# A nanobody on a Cro-like protein from Lactobacillaceae

The binder covers a largely helical face of the target, a Cro-like protein from Lactobacillaceae, where exposed hydrophobic side chains lie among charged ones. It is a 126-residue nanobody, numbered sequentially rather than by an antibody scheme.

Target sequence: MKRELNLALIREQRLKHGFSNEDMAKSLGLASSDKYFRREHGVYKFQASELPALSKKLDIPLEKIFI

Starting binder: QVQLVESGGGPVEAGGSLRLSCAASGRTSSIYAMAWFRQAPGKEREFLSVLVLDENAASIADSVKGRFTMSRDPAKITVYLQMNGLKPEDTAVYYCAAARNLSFRGVSEAGSYDDWGQGTQVTVSS

In silico complex, binder last:
């Protein structure tokens, strides 16, 4: 079953930690802050390979990152 | 409810520029993001750009990157779309939209937006 990411939770946790889009891009190995922005706001999908780093950076258990 | 009023459309020659404005009124404190879409005859609405208000951060669709820029009036809920190097294929009705929340559908999907303006026609002649 395909599940969607909880983008609102991801954004809430990023803002709560005070991380910028650039901080997140660096943590996920993305080339620019715009590439992270696009993922967090659903213009482009997070790749499966990016999810462990996302989970760790934002302190969100991987199973809770989905809605 | 939020009311959105677009302005600044009209006829323009290829290579020209236009600046579209969208003024928001009503319950504007509830707005998470504002976006520009366009719809050419016989086509679906196409995402162009979004600005997330509380971060003052924008993203532009790749199809118009380098030619279009989105910005916001720092004092009020008015967003702009600066369009340069216009081509006949840019002919469309341009819509402003506002979303109250970040949904799982994301900001590039028209279904994510709660309020829409009436649209403003842009016609680019060759």
């Amino acid at each position: 079953m395909k599940r969607e990411l909880n983008l609102a939770l991801i954004r809430e946790q990023r803002l709560k930690h005070g991380f910028s889009n650039e901080d997140m891009a660096k943590s996920l190995g993305l080339a620019s802050s715009d590439k992270y922005f696009r993922r967090e706001h659903g213009v482009y999908k997070f790749q499966a390979s990016e999810l462990p780093a996302l989970s760790k950076k934002l302190d969100i258990p991987l199973e809770k990152i989905f809605i | 409810q939020v009311q959105l009023v677009e302005s600044g459309g009209g006829p323009v020659e290829a290579g020209g520029s236009l600046r579209l404005s969208c003024a928001a009124s009503g319950r504007t404190s509830s707005i998470y993001a504002m976006a520009w879409f366009r719809q050419a005859p016989g086509k679906e609405r196409e995402f162009l750009s979004v600005l997330v208000l509380d971060e003052n951060a924008a993203s532009i669709a790749d199809s118009v990157k380098g030619r279009f820029t989105m910005s916001r009036d720092p004092a009020k809920i008015t967003v702009y779309l600066q369009m340069n190097g216009l081509k006949p294929e840019d002919t469309a009705v341009y819509y402003c939209a506002a979303a109250r929340n970040l949904s799982f559908r994301g900001v590039s999907e028209a279904g994510s937006y709660d309020d829409w303006g009436q649209g403003t026609q842009v016609t680019v002649s060759s």

At the start, the binder's CDR2 lies over target F37 and forms salt bridges with R11 and R14, while nearby framework residues meet D34 and R38. CDR1 touches R11 and H41, and CDR3 stretches from E4, L7 and I67 to H41 and V43.

All structures here are computed, and the effect of each change is inferred from those predictions, not measured. Each variant is compared with its parent, the best design so far.

## The edge of CDR2 and the CDR3 loop

The first variant carries S59Y, L102K and S108G. Binder S59 hydrogen-bonds to target D34 and R38 and rests on F37, L102 lies against L7, A8, R11 and H41, and S108 touches V43. This set is predicted to underperform the parent by a wide margin. No reliable pose emerges. A lysine beside R11 could bring repulsion, and tyrosine may crowd position 59, but the changes cannot be separated.

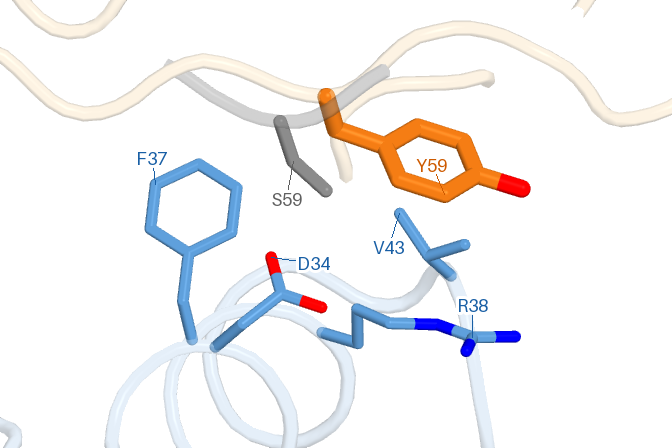
S59Y near target D34, F37, R38 and V43, with the old side chain gray, the new one orange and the target's residues blue. Each close-up shows one of several predicted models, with close polar atoms joined by dashes; the text follows the consensus of the predictions, so the two can differ.

S59D, F104H and S108N revisit two of those positions and replace binder F104, which lies on target E4 and I67. The predicted verdict is improved binding, and this variant becomes the parent. D59 lies against F37 and R38 and forms a salt bridge with R38. H104 only grazes E4, L7 and G42, N108 stays on V43, and binder E55 gains contact with L15. The new charge pair is a plausible source of the gain, though it is not isolated.

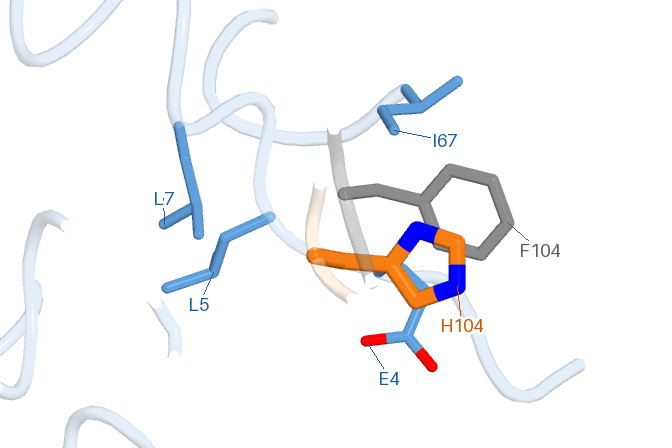
F104H beside target E4, L5, L7 and I67.

Next come Y32T, D54W and H104Y. Binder Y32 rests on target R11 and H41 and hydrogen-bonds to H41, D54 pairs with R11, and H104 makes only light contact. Once these changes are in the sequence, expected affinity is much lower. The model cannot place the binder with confidence, perhaps because R11 loses both an aromatic neighbor and an acidic partner.

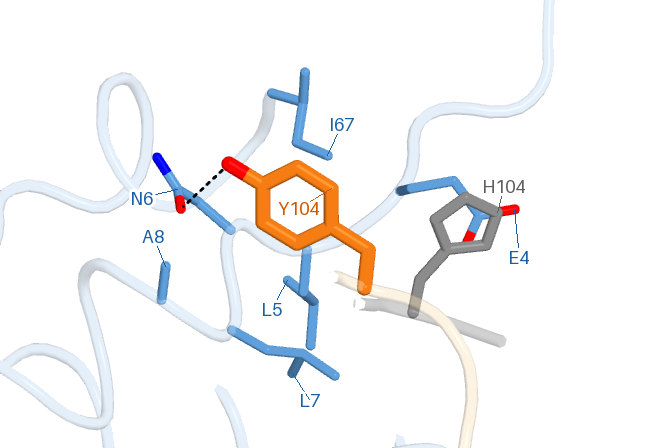
H104Y with target E4, L5, N6, L7, A8 and I67.

S103L and G106D alter two CDR3 residues that skim the target, S103 at L7 and H41, and G106 at H41, G42 and V43. Grafting them onto the parent greatly loosens its predicted grip. There is no dependable pose to inspect. Small residues may be needed for the loop to lie this close, and glycine allows backbone shapes that aspartate disfavors.

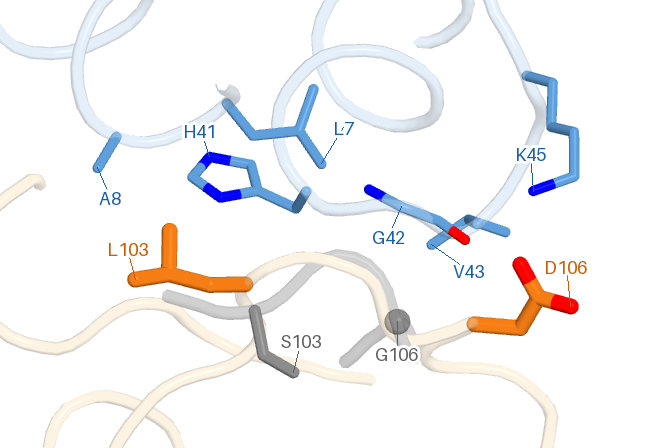
S103L and G106D near target L7, A8, H41, G42, V43 and K45.

## Around target F37 and R38

D59S and N108Y replace the binder aspartate paired with target R38 and the asparagine resting on V43. The modelled interaction suffers badly. S59 hydrogen-bonds to D34 and stays on F37, while Y108 keeps V43 and hydrogen-bonds to R38. However, R38 loses its salt bridge to position 59 and its hydrogen bond to the backbone of binder I60, and the tyrosine apparently does not compensate.

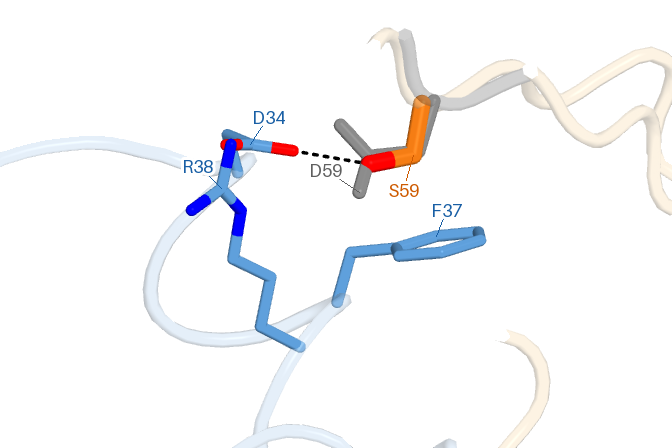
D59S beside target D34, F37 and R38.

V52F enlarges a binder residue that sits on target F37 and H41, and R105N replaces one that just brushes G42. When introduced together, they severely impair predicted binding. No convincing pose forms. A phenyl ring may not fit where valine already meets two target rings, although R105N could contribute.

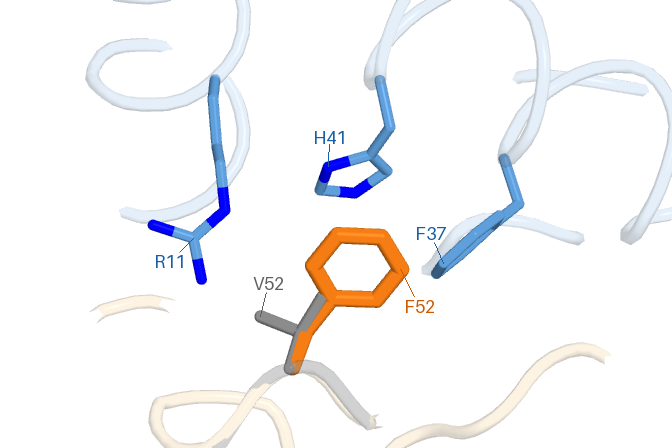
V52F, laid onto the earlier design's pose, with target R11, F37 and H41.

Another variant combines D59S, A99S and V107D. Binder D59 pairs with target R38, A99 has no steady contact, and V107 lies against H41, the two backbones joined by a hydrogen bond. In the prediction, it ranks far below the parent. Its pose is uncertain. Besides giving up the salt bridge, it puts a charge where a nonpolar side chain covered H41, which is probably costly.

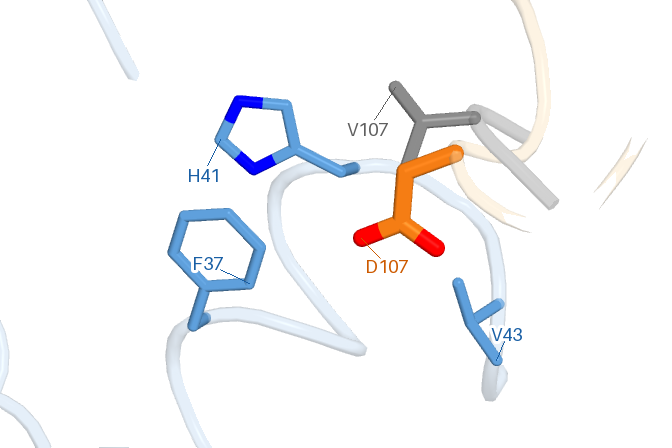
V107D near target F37, H41 and V43.

D59S with A99M changes the same partner of R38 and the same noncontacting position. The computed verdict is sharply reduced binding. S59 again bonds to D34 and rests on F37, M99 makes no steady contact, and binder Y32 gains a hydrogen bond to R11. The missing salt bridge is the likeliest cause, though methionine could disturb the loop from within.

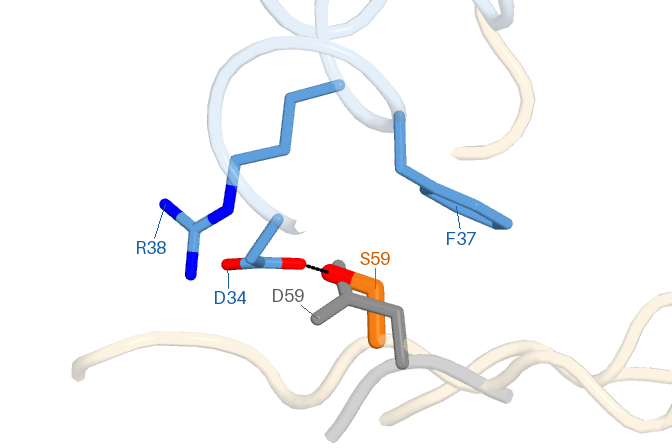
D59S with target D34, F37 and R38.

A57R lengthens a binder residue that touches target F37, and R105K swaps the basic residue skimming G42 for another. With these in place, predicted affinity is higher, and both carry forward into the new parent. R57 stays on F37 while adding a hydrogen bond to S33 and a salt bridge with D34. K105 only brushes H41, and binder L102 gains contact with A8. The added contacts suggest that R57 matters more, but neither change is tested alone.

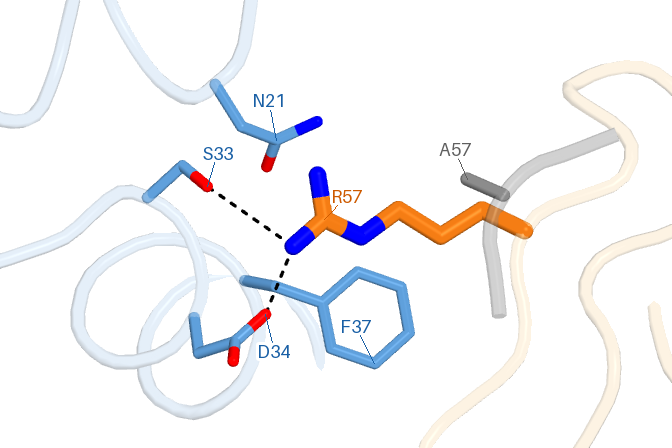
A57R among target N21, S33, D34 and F37.

V50N, R57G and H104G follow. Binder V50 and R57 both lie on target F37, R57 also engages S33 and D34, and in this parent H104 rests on E4 and I67. These changes are expected to weaken the parent's hold drastically. The model finds no trustworthy pose. Two side chains vanish and a third turns polar, which probably leaves F37 and I67 poorly covered.

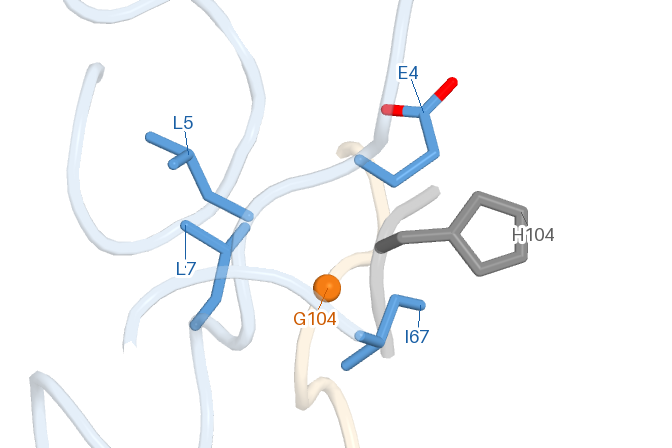
H104G, laid onto the earlier design's pose, near target E4, L5, L7 and I67.

## From target L7 and R11 to H41

D54E, L102F and N108K affect a binder salt bridge to target R11, the leucine against L7, A8, R11 and H41, and the contact with V43. The computed interaction deteriorates greatly. No pose is well supported. The first two changes preserve chemical character but add size, so the space around R11 may be tight. The added positive charge at 108 is another candidate.

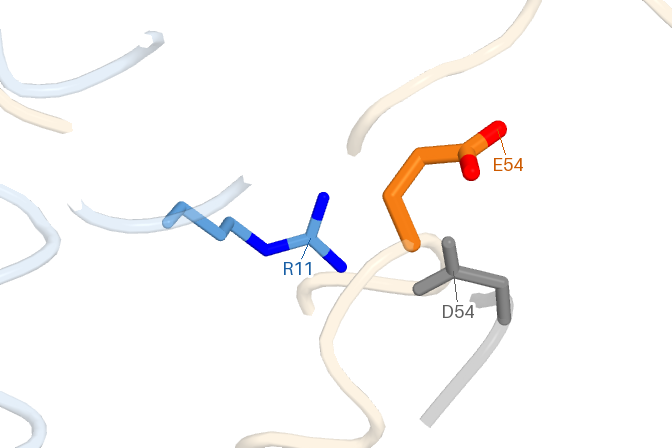
D54E, laid onto the earlier design's pose, beside target R11.

H104R, K105N and V107L all fall in CDR3, where H104 lies on target E4 and I67, K105 grazes H41, and V107 contacts H41 through side chain and backbone. Together they heavily impair modelled binding. Without a reliable pose, the cause is unclear. Arginine could in principle pair with E4 but may suit I67 poorly, and leucine may be the wrong shape against H41.

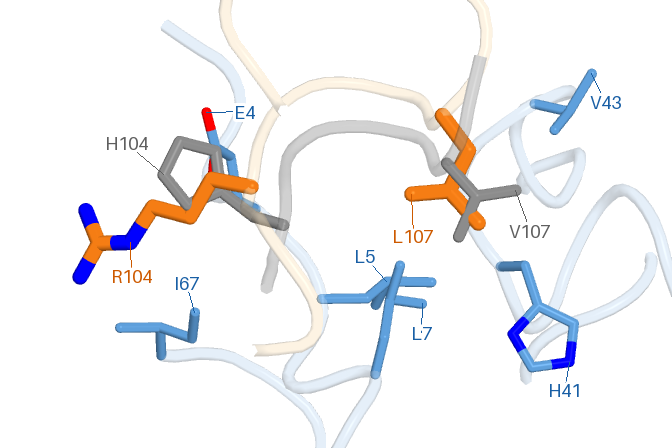
H104R and V107L with target E4, L5, L7, H41, V43 and I67.

R57A and V107A trim the binder residue that meets target S33, D34 and F37 and the one that covers H41. The pair is predicted to fall well short of the parent. A57 keeps only F37, and A107 retains the backbone hydrogen bond but no longer packs against H41. Binder L102 loses L7, A8 and R11, while S103 gains A8. Alanine at 57 was tolerated in earlier parents, so an inference is that the valine helps seat CDR3.

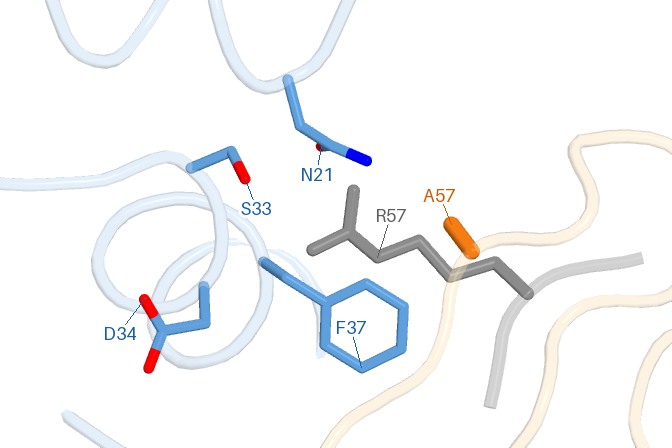
R57A near target N21, S33, D34 and F37.

R57V and H104L replace that same arginine and the binder histidine on target E4 and I67. The predicted verdict is stronger binding, making this the new parent. V57 touches only F37, while L104 lies against E4, L7 and I67. Binder V52 loses contact with H41, and L102 with A8. The arginine's polar contacts thus appear dispensable, and nonpolar packing at one or both sites probably outweighs their loss.

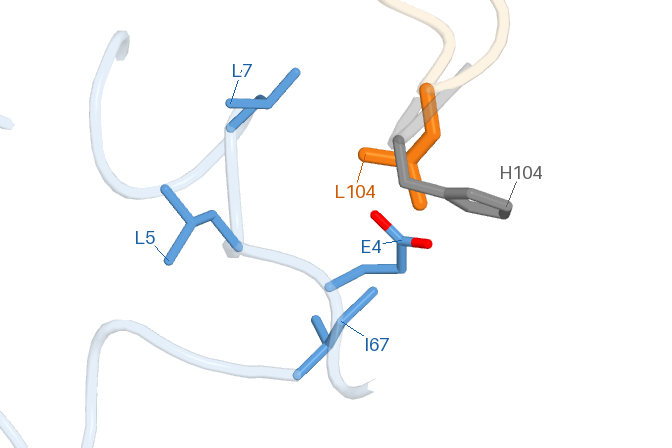
H104L beside target E4, L5, L7 and I67.

## The backbone contact at H41 and the charges near R38

K105S and V107P change a binder lysine now skimming target G42 and the valine bonded to the backbone of H41. Once they are introduced, computed affinity is far lower. The binder has no well-defined pose. Proline lacks an amide hydrogen and restricts the backbone, so it could break that bond or distort the loop, though K105S is not excluded.

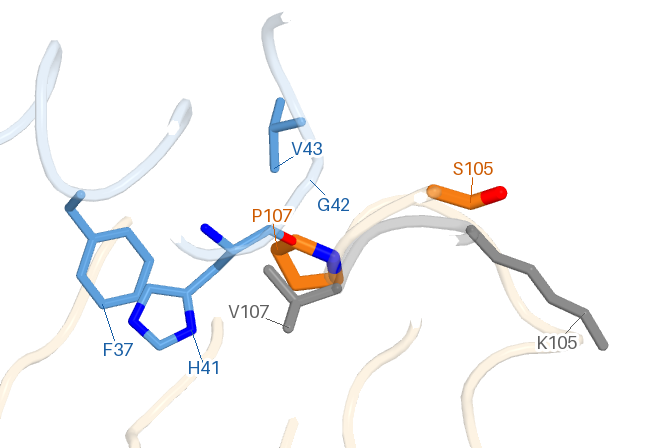
V107P and K105S, laid onto the earlier design's pose, with target F37, H41, G42 and V43.

D59S is paired with E109L. Binder D59 lies on target F37 and bridges to R38 but is also near the like-charged D34, while E109 has no steady contact. Adding these changes to the parent markedly loosens its predicted hold. S59 bonds to D34 and stays on F37, and L109 makes no steady contact. Binder V52 regains H41, and L104 loses E4. Every variant containing D59S fares much worse, suggesting that pairing with R38 outweighs repulsion from D34, although D59S never appears alone.

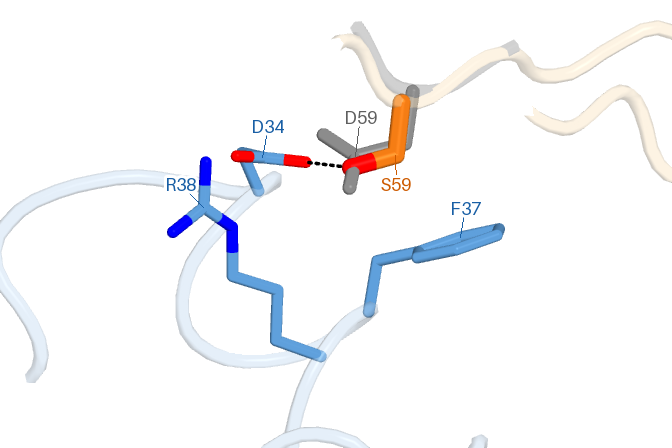
D59S against target D34, F37 and R38.

## The complete interface

The best design is the R57V and H104L variant, which differs from the start by A57V, S59D, F104L, R105K and S108N. It is predicted to bind far better than the starting nanobody, with a confidently modelled interface.

Final binder: QVQLVESGGGPVEAGGSLRLSCAASGRTSSIYAMAWFRQAPGKEREFLSVLVLDENVADIADSVKGRFTMSRDPAKITVYLQMNGLKPEDTAVYYCAAARNLSLKGVNEAGSYDDWGQGTQVTVSS

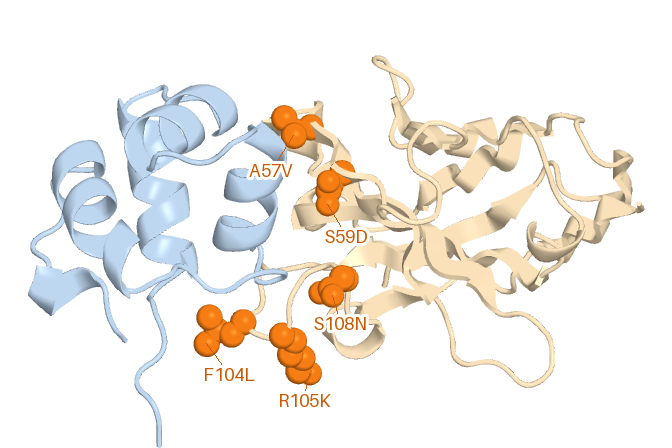
The whole final complex, with the target pale blue, the binder pale orange and the side chains that differ from the start as orange spheres.

The predictions favor compact nonpolar side chains on this target's hydrophobic spots. Binder V50, V52 and V57 cover target F37, although arginine also serves at 57. Binder L102 lies on L7 and R11, and L104 on E4, L7 and I67. Target H41 is held by binder Y32 and by V107, which supplies both side-chain packing and a backbone hydrogen bond, while N108 rests on V43.

Around these, the predictions favor acids facing the target's arginines: binder D54 and E55 at R11, E55 also at R14, and D59 and D62 at R38. Binder K65 complements target D34.

Since all changes came in groups, the cautions are provisional. The models disfavor variants that return 59 to serine, add bulk at 52, 54 or 102, enlarge 103 and 106, strip side chains from 57 and 104, or replace the valine at 107.